The target is an AlpA family phage regulatory protein from Psychrobacter, with this sequence: MLPSQDTEHTHIENSDVVTNYLPHQGMSRAKDILPFLPFGRTTLHEWSQNGRFPASIKLSPTMVAWRNADVIEWLENHSNPVNNAQEIINE

The starting design is a 64-residue minibinder: SSAREIRRLNILYPMKIAKFINIQTKYFRLKRNGKDASYWMRLKKKYHRIVEDLHREIKRLEAQ

This is the structural model for those sequences.
């Protein structure tokens, strides 16, 4: 039987799992954040410009990045269904 | 009408995003623990497509 502290480590929230790949105090390019997002590269850039996703930071004329903390916060904020306790579509 | 359909899709859209994120959490937890995550990878890919299709349809209707 495992100690209770091991039980605490098995309770993993979305932010804890993602931070294994995106440390809070870093920045990442599109390639590294897209695997965690429910959309592709075109939508990522579009939403960063229109406020639906955290804005990118321009590193050069041809290079942008995102703050990992912002990506993690976005994922946390969007993990709860909007005002609906039940899934409308069963899939 | 397009306005009614846009409203319907905007209600559905955040629910699909939340579903994707929760599926992803399950997938990565299984993978981190060395367990078979293939079912959850298939669901993750399915919901990625569902969200992209909804985004595209909302944009199409808004352009009318």
């Amino acid at each position: 039987m495992l100690p209770s502290q091991d039980t605490e480590h098995t309770h993993i929230e979305n932010s804890d799992v993602v931070t294994n790949y995106l440390p809070h105090q870093g920045m990442s390019r599109a390639k590294d954040i897209l695997p965690f997002l429910p959309f592709g590269r075109t939508t990522l850039h579009e939403w960063s410009q229109n406020g639906r996703f955290p804005a990118s930071i321009k590193l050069s004329p041809t290079m942008v990045a995102w703050r990992n903390a912002d990506v993690i916060e976005w994922l946390e904020n969007h993990s709860n269904p909007v005002n609906n306790a039940q899934e409308i579509i069963n899939e | 009408s397009s306005a009614r359909e846009i409203r319907r899709l905007n209600i559905l859209y955040p629910m699909k995003i939340a579903k994707f994120i929760n599926i992803q959490t399950k997938y990565f937890r299984l993978k981190r623990n060395g367990k078979d995550a293939s079912y959850w990878m298939r669901l993750k890919k399915k919901y990625h497509r569902i969200v992209e299709d909804l985004h595209r349809e909302i944009k199409r209707l808004e352009a009318q």

The site centres on target Pro35 and Phe36, at the end of a helix, and the loop from Leu37 to Gly40 that follows. Around them lie three helical patches of the target: Asn14, Val17, Asn20 and Tyr21; Thr43, Glu46 and Trp47; and Trp74, Leu75, His78 and Ser79. The binder meets this surface with two helices. All structures and outcomes here are computed rather than measured, with each effect judged by comparing the predicted interfaces of two designs.

Each step makes one or two replacements in the current lead, which is at first the starting design. Residues belong to the binder unless they are marked as the target's.

## Step 1: Phe20Trp

Phe20, on the first helix, rests against target Phe36, Leu37 and Pro38. With Phe20Trp the design ranks worse and is set aside. Tryptophan reaches the same residues, and Asn10 gains a hydrogen bond to target Arg52, but His48 loses its bond to the backbone of target Phe39. The larger ring may disturb how the binder sits on the loop.

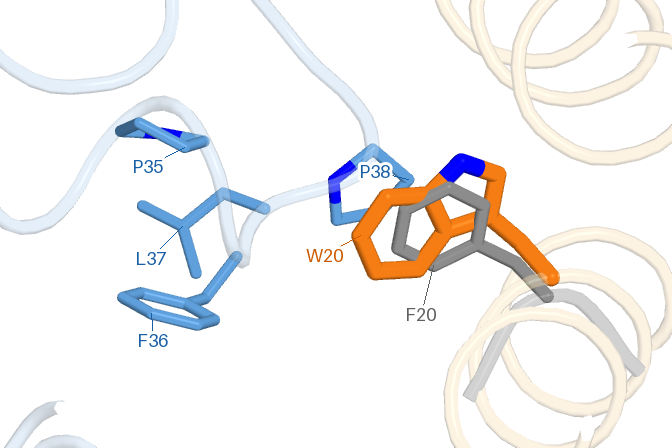
Phe20Trp beside target Phe36, Leu37 and Pro38, with the old side chain in gray, the new one in orange and target residues in blue. In every panel, a dashed line is a polar contact in that particular model; the text counts only contacts that most of the models share.

## Step 2: Phe28Leu

Further along the first helix, Phe28Leu replaces a ring that contacts target Val17, Tyr21 and Phe36. Predicted affinity increases, and this variant becomes the current lead. Leucine keeps the same partners, so the contacts do not explain the gain.

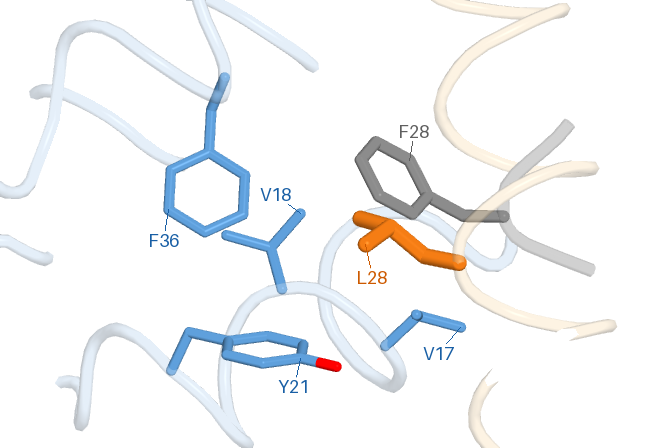
Phe28Leu with target Val17, Tyr21 and Phe36.

## Step 3: Ala18Thr and Ile21Tyr

Ala18 lies against target Ser79 and Pro81, while Ile21, a helical turn away, meets target Leu75, His78 and Ser79. Combining Ala18Thr with Ile21Tyr gives a design that ranks far worse. It cannot be placed reliably on the target. Both side chains grow and gain a hydroxyl, so crowding is plausible, but neither can be singled out.

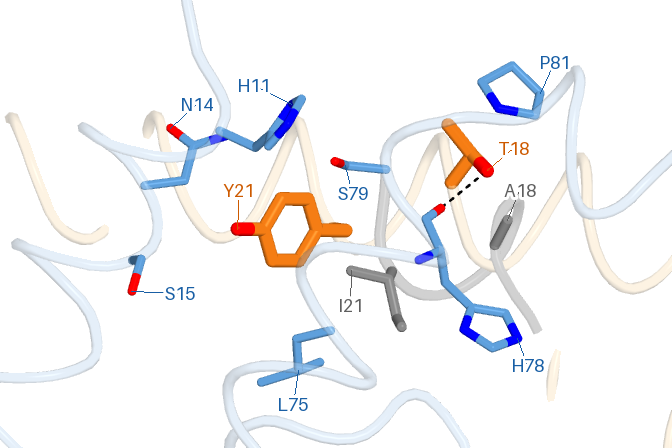
Ala18Thr and Ile21Tyr near target Leu75, His78, Ser79 and Pro81.

## Step 4: Ile21Leu and Thr25Leu

Ile21Leu moves the branch point of the side chain facing target Leu75, His78 and Ser79, and Thr25Leu replaces a first-helix residue touching target Glu13 and Asn14. The pair is predicted to weaken binding and is dropped.

Leu21 keeps the old partners and adds target Trp74, while Leu25 touches only target Asn14. The hydrogen bond from Gln24 moves from the backbone of target Phe36 to that of Pro35, and Glu52 loses its bond to target Thr43. Reaching an extra nonpolar neighbour evidently does not guarantee a better fit overall.

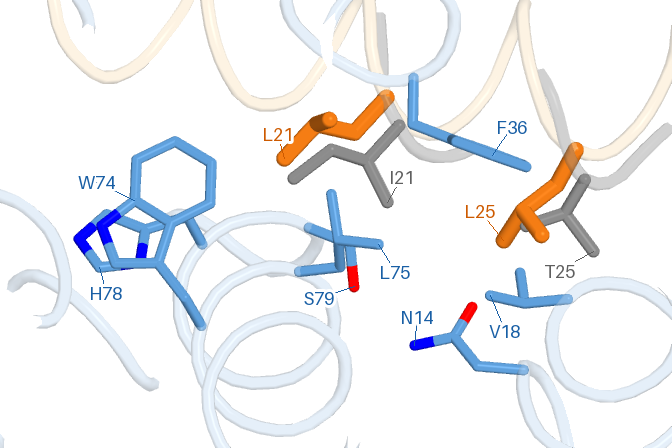
Ile21Leu and Thr25Leu among target Asn14, Trp74, Leu75, His78 and Ser79.

## Step 5: Pro14Met and Ile21Thr

Pro14, in the first helix, only grazes target Pro81, whereas Ile21 sits against target Leu75, His78 and Ser79. With Pro14Met and Ile21Thr, predicted affinity decreases sharply. No dependable arrangement of the complex emerges. Threonine is branched like isoleucine but smaller and polar, so it may cover this patch poorly, although this step cannot separate it from the methionine.

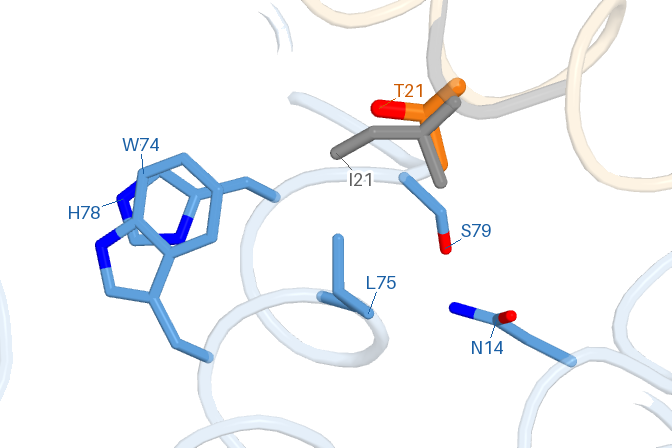
Ile21Thr, laid onto the earlier design's pose, with target Leu75, His78 and Ser79.

## Step 6: Gln24Arg and Arg29Lys

On the first helix, Gln24 leans on target Phe36 and hydrogen bonds to its backbone, and Arg29 forms a salt bridge with target Glu13. The variant carrying Gln24Arg and Arg29Lys is predicted to bind far worse. Its placement is too uncertain to read contacts from. Arginine may be too long for position 24, or the shorter lysine may reach the glutamate less well.

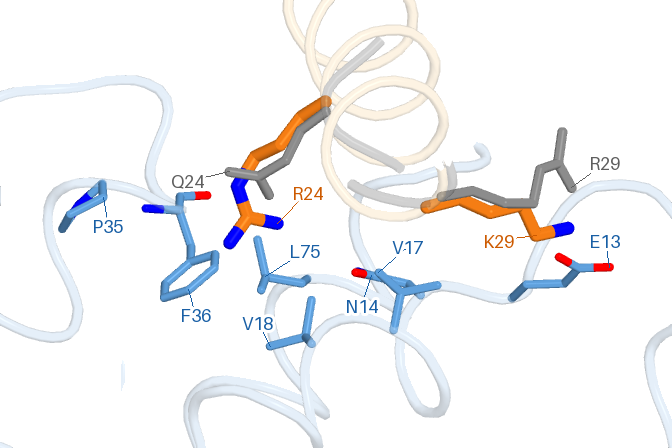
Gln24Arg and Arg29Lys, superimposed on the earlier design's pose, near target Glu13, Pro35 and Phe36.

## Step 7: Asn22Ile

Asn22Ile replaces a first-helix amide that hydrogen bonds to the backbone of target Ser79. The design ranks far worse, and the current lead stays. The prediction finds no convincing position for the binder. Isoleucine's side chain cannot hydrogen bond and is bulky close to the helix, and either property could be responsible.

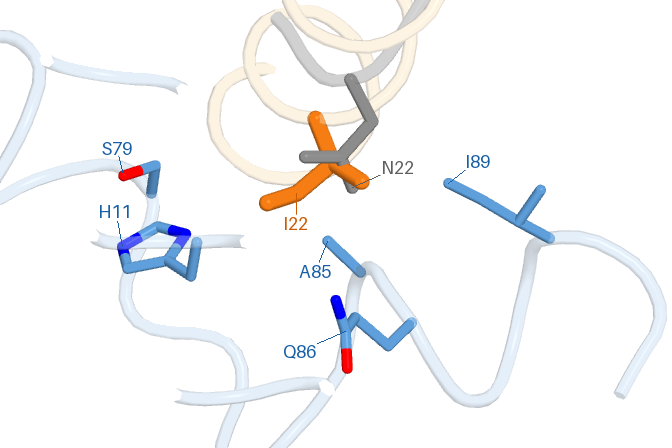
Asn22Ile with target His11, Ser79 and Ala85.

## Step 8: Gln24Asn

Gln24 contacts target Phe36 and bonds to its backbone, and Gln24Asn shortens it by one carbon while keeping the amide. This replacement is predicted to strengthen binding, so it joins Leu28 in the current lead.

Asn24 bonds to the backbone of target Pro35 instead. Thr25 now touches target Val17, and Arg32 reaches target Asn20. The shorter side chain probably lets this stretch of the first helix settle closer while retaining a polar link.

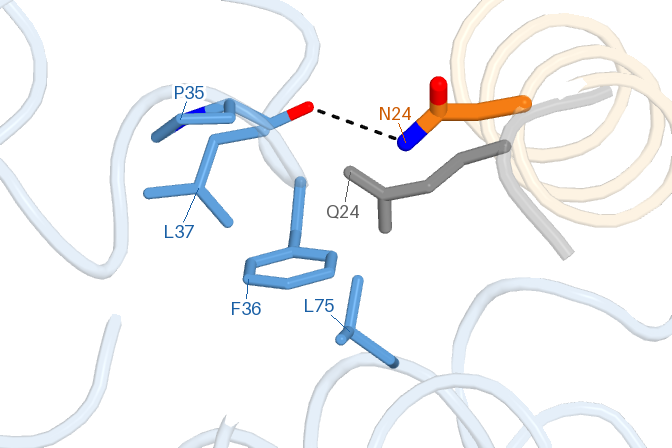
Gln24Asn next to target Pro35 and Phe36.

## Step 9: Pro14Tyr and Tyr47Asn

Neither Pro14 on the first helix nor Tyr47 on the second has a consistent target contact in the current lead. Together, Pro14Tyr and Tyr47Asn rank worse and are not kept. Tyr14 reaches target His78, and Asn47 still has no regular partner. Meanwhile Glu52 loses its hydrogen bond to target Thr43, and Lys59 its packing against target Glu46. These losses along the second helix may outweigh the added contact.

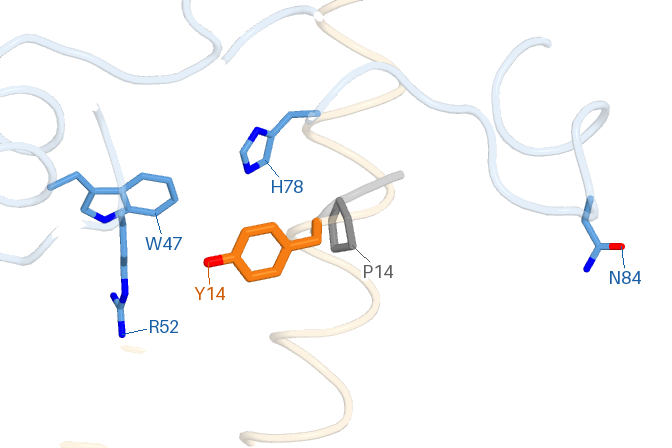
Pro14Tyr near target Trp47, Arg52 and His78.

## Step 10: His48Val

From the second helix, His48 lies over target Pro38 and Phe39 and hydrogen bonds to the latter's backbone. Predicted affinity decreases with His48Val. Valine retains only the contact with target Pro38. It is shorter and has no polar group, so the loss of both interactions with target Phe39 is the likely cost.

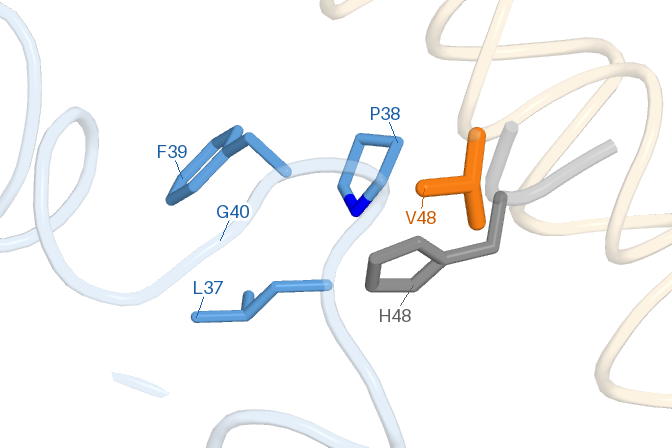
His48Val at the target loop from Leu37 to Gly40.

## Step 11: Ile17Trp

Ile17Trp puts a large aromatic ring where the first helix touches target Pro38 and Trp47. The result is predicted to bind far worse. No trustworthy binding geometry is found, which suggests that the space between these target residues suits isoleucine but cannot take an indole.

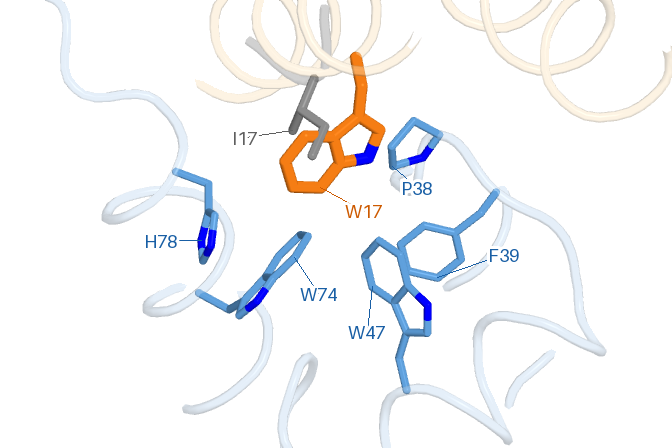
Ile17Trp among target Pro38, Phe39, Trp47 and Trp74.

## Step 12: Ile21Thr

Here Ile21Thr is made alone, at the position facing target Leu75, His78 and Ser79. It ranks far worse than the current lead. The binder again has no well-defined placement, so threonine could account for step 5 without the methionine. A smaller, more polar side chain probably gives up packing that this patch needs.

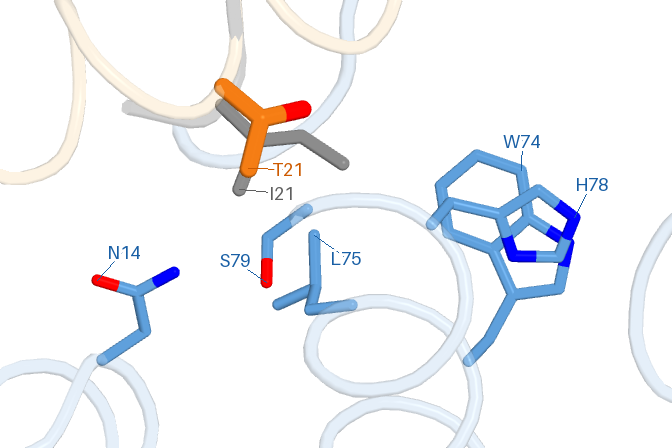
Ile21Thr, overlaid on the earlier design's pose, beside target Trp74, Leu75, His78 and Ser79.

## Step 13: Ile21Leu and Glu52Leu

Glu52, on the second helix, touches target Phe39 and hydrogen bonds to target Thr43 and the backbone of Gly40. Glu52Leu is paired with Ile21Leu, at the contact with target Leu75, His78 and Ser79. Predicted affinity decreases by a large margin.

The binder shifts, leaving Leu21 with only target His78 and Leu52 with only target Phe39. Ile17 parts from target Trp47, and Thr25 loses its bond to target Asn14 and its contact with target Val17. Removing the glutamate's hydrogen bonds may free the binder to slide, but neither replacement is tested alone.

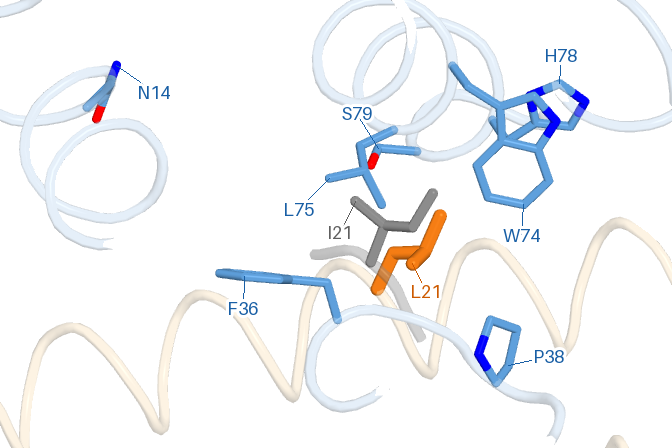
Ile21Leu with target Trp74, Leu75, His78 and Ser79.

## Step 14: Asn24Gln and Lys59Arg

Asn24 bonds to the backbone of target Pro35, and Lys59, late in the second helix, lies along target Glu46 in a salt bridge. Asn24Gln with Lys59Arg is predicted to weaken binding greatly.

Gln24 returns to target Phe36, and the contacts with target Val17 and Asn20 gained in step 8 disappear, supporting the idea that length matters at position 24. Ile17 also loses target Trp47. Arg59 keeps the salt bridge without the packing and may add to the loss.

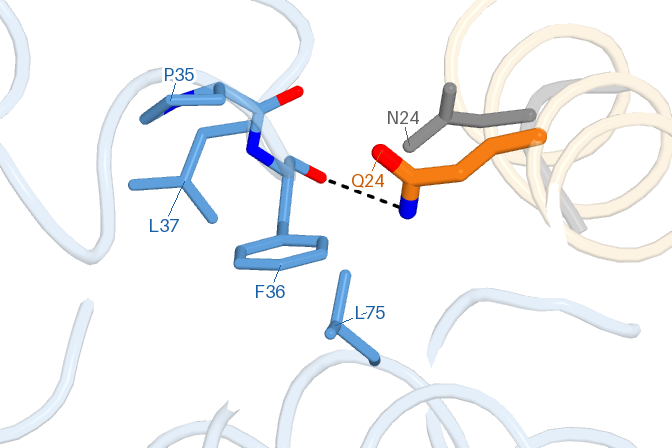
Asn24Gln beside target Pro35, Phe36 and Leu37.

## Step 15: Ile17Gln and Glu52Leu

Ile17Gln puts an amide at the contact with target Pro38 and Trp47, while Glu52Leu replaces the acid that meets target Phe39, Gly40 and Thr43. This combination ranks far worse. The modelled complex is too uncertain to interpret. One replacement makes a nonpolar contact polar and the other removes a hydrogen-bonding group, so either could contribute.

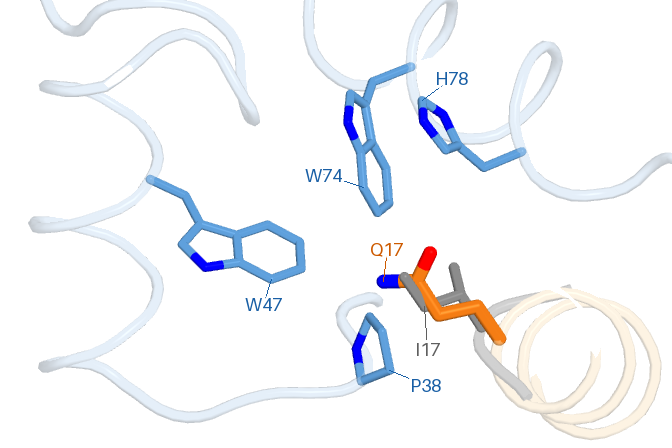
Ile17Gln, placed on the earlier design's pose, near target Pro38 and Trp47.

## Step 16: Asn24Trp

Asn24Trp exchanges the small amide bonded to the backbone of target Pro35 for an indole. Predicted affinity decreases steeply, and asparagine stays. The variant has no reliable position on the target. Together with the glutamine and arginine variants, this suggests that there is little room at position 24.

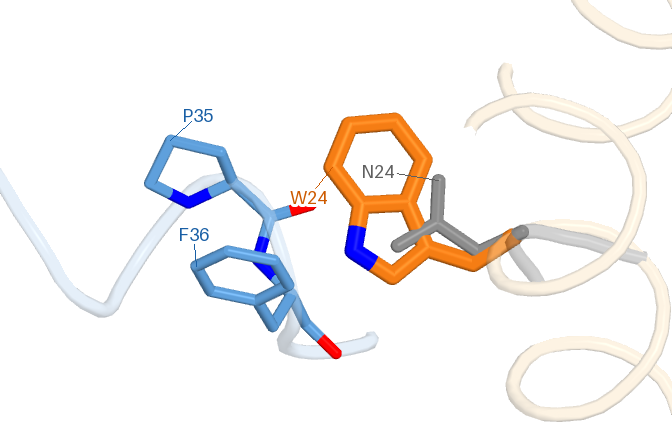
Asn24Trp, laid onto the earlier design's pose, with target Pro35 and Phe36.

## Step 17: Leu28Phe and His55Ile

Leu28 contacts target Val17, Tyr21 and Phe36, and His55, on the second helix, rests on target Thr43 and Trp47. With Leu28Phe and His55Ile, the design is predicted to bind better and becomes the current lead.

Phe28 now meets target Tyr21, Pro35 and Phe36. Ile55 keeps the histidine's partners and adds target Phe39, although Lys59 loses its packing against target Glu46. A nonpolar side chain plausibly suits the two aromatic neighbours of position 55. Leucine ranks above phenylalanine in step 2, but the surrounding sequence now differs, so the gain belongs to the pair.

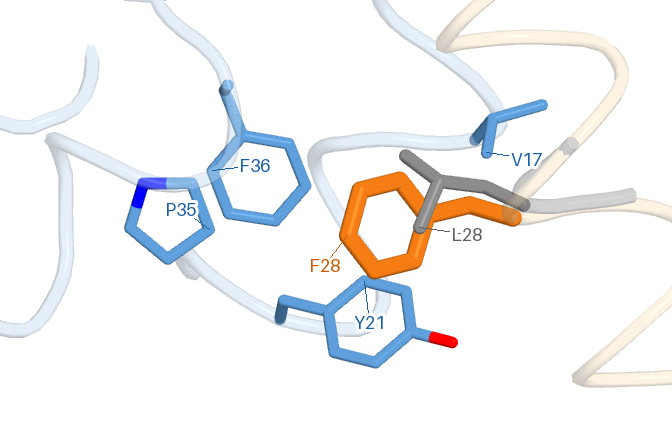
Leu28Phe among target Val17, Tyr21, Pro35 and Phe36.

## Step 18: Thr25Ile

Thr25 touches target Asn14 and Val17 and hydrogen bonds to the former. Thr25Ile leaves predicted affinity about the same, so the current lead keeps threonine. Isoleucine holds both contacts without the hydrogen bond, and Arg32 loses target Asn20. Extra nonpolar surface may offset those losses.

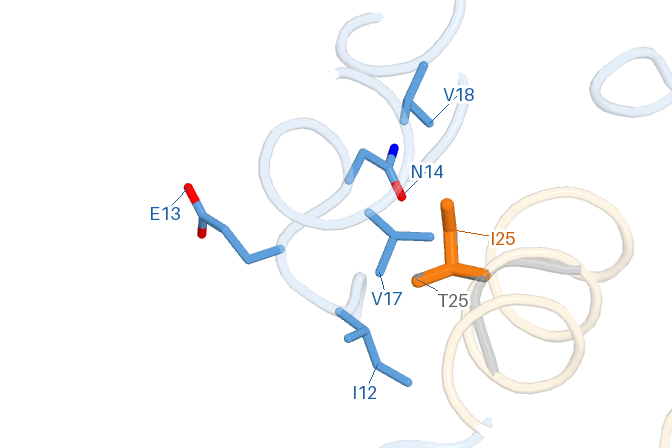
Thr25Ile, with the old binder laid onto the new pose, near target Asn14 and Val17.

## The resulting design

The best design overall comes from step 17: SSAREIRRLNILYPMKIAKFININTKYFRLKRNGKDASYWMRLKKKYHRIVEDLIREIKRLEAQ

It ranks far better than the start, and its interface is predicted with confidence. Because position 28 returns to phenylalanine, the only net replacements are Gln24Asn and His55Ile.

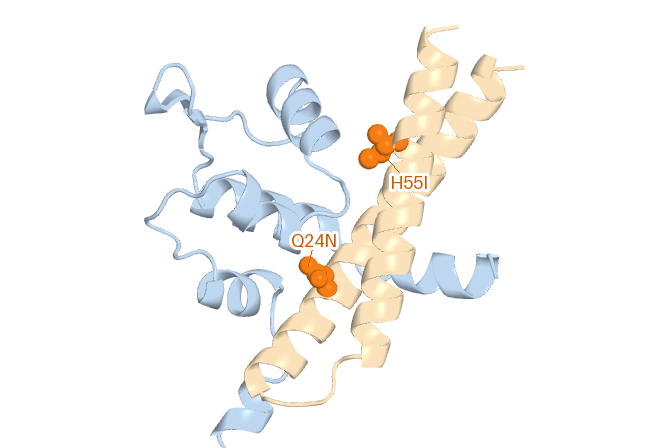
The whole final complex, with the target in pale blue, the binder in pale orange and the side chains from Gln24Asn and His55Ile as orange spheres.

## What this target wants

On the first helix, the predictions favor closely fitting nonpolar side chains: Ile17 against target Pro38 and Trp47, Phe20 over target Phe36 to Pro38, and Ile21 against target Leu75, His78 and Ser79. Position 24 does best with a short amide that bonds to the backbone of target Pro35. Asn22 is worth keeping over isoleucine, even though its starting hydrogen bond is not among the final contacts. There is more freedom at position 25, which takes threonine or isoleucine, and at 28, where both leucine and phenylalanine appear in leads.

On the second helix, the predictions favor polar groups that reach the backbone of the target loop, with His48 bonding to target Phe39 and Glu52 to target Gly40. The best design also bonds Lys44 to the backbone of target Pro35, sets Ile55 against target Phe39, Thr43 and Trp47, and pairs Lys59 with target Glu46.

The predictions argue against tryptophan at 17, 20 or 24, threonine at 21 and valine at 48. They also disfavor glutamine at 17, leucine or tyrosine at 21, arginine at 24 and leucine at 52, though that evidence comes only from paired replacements.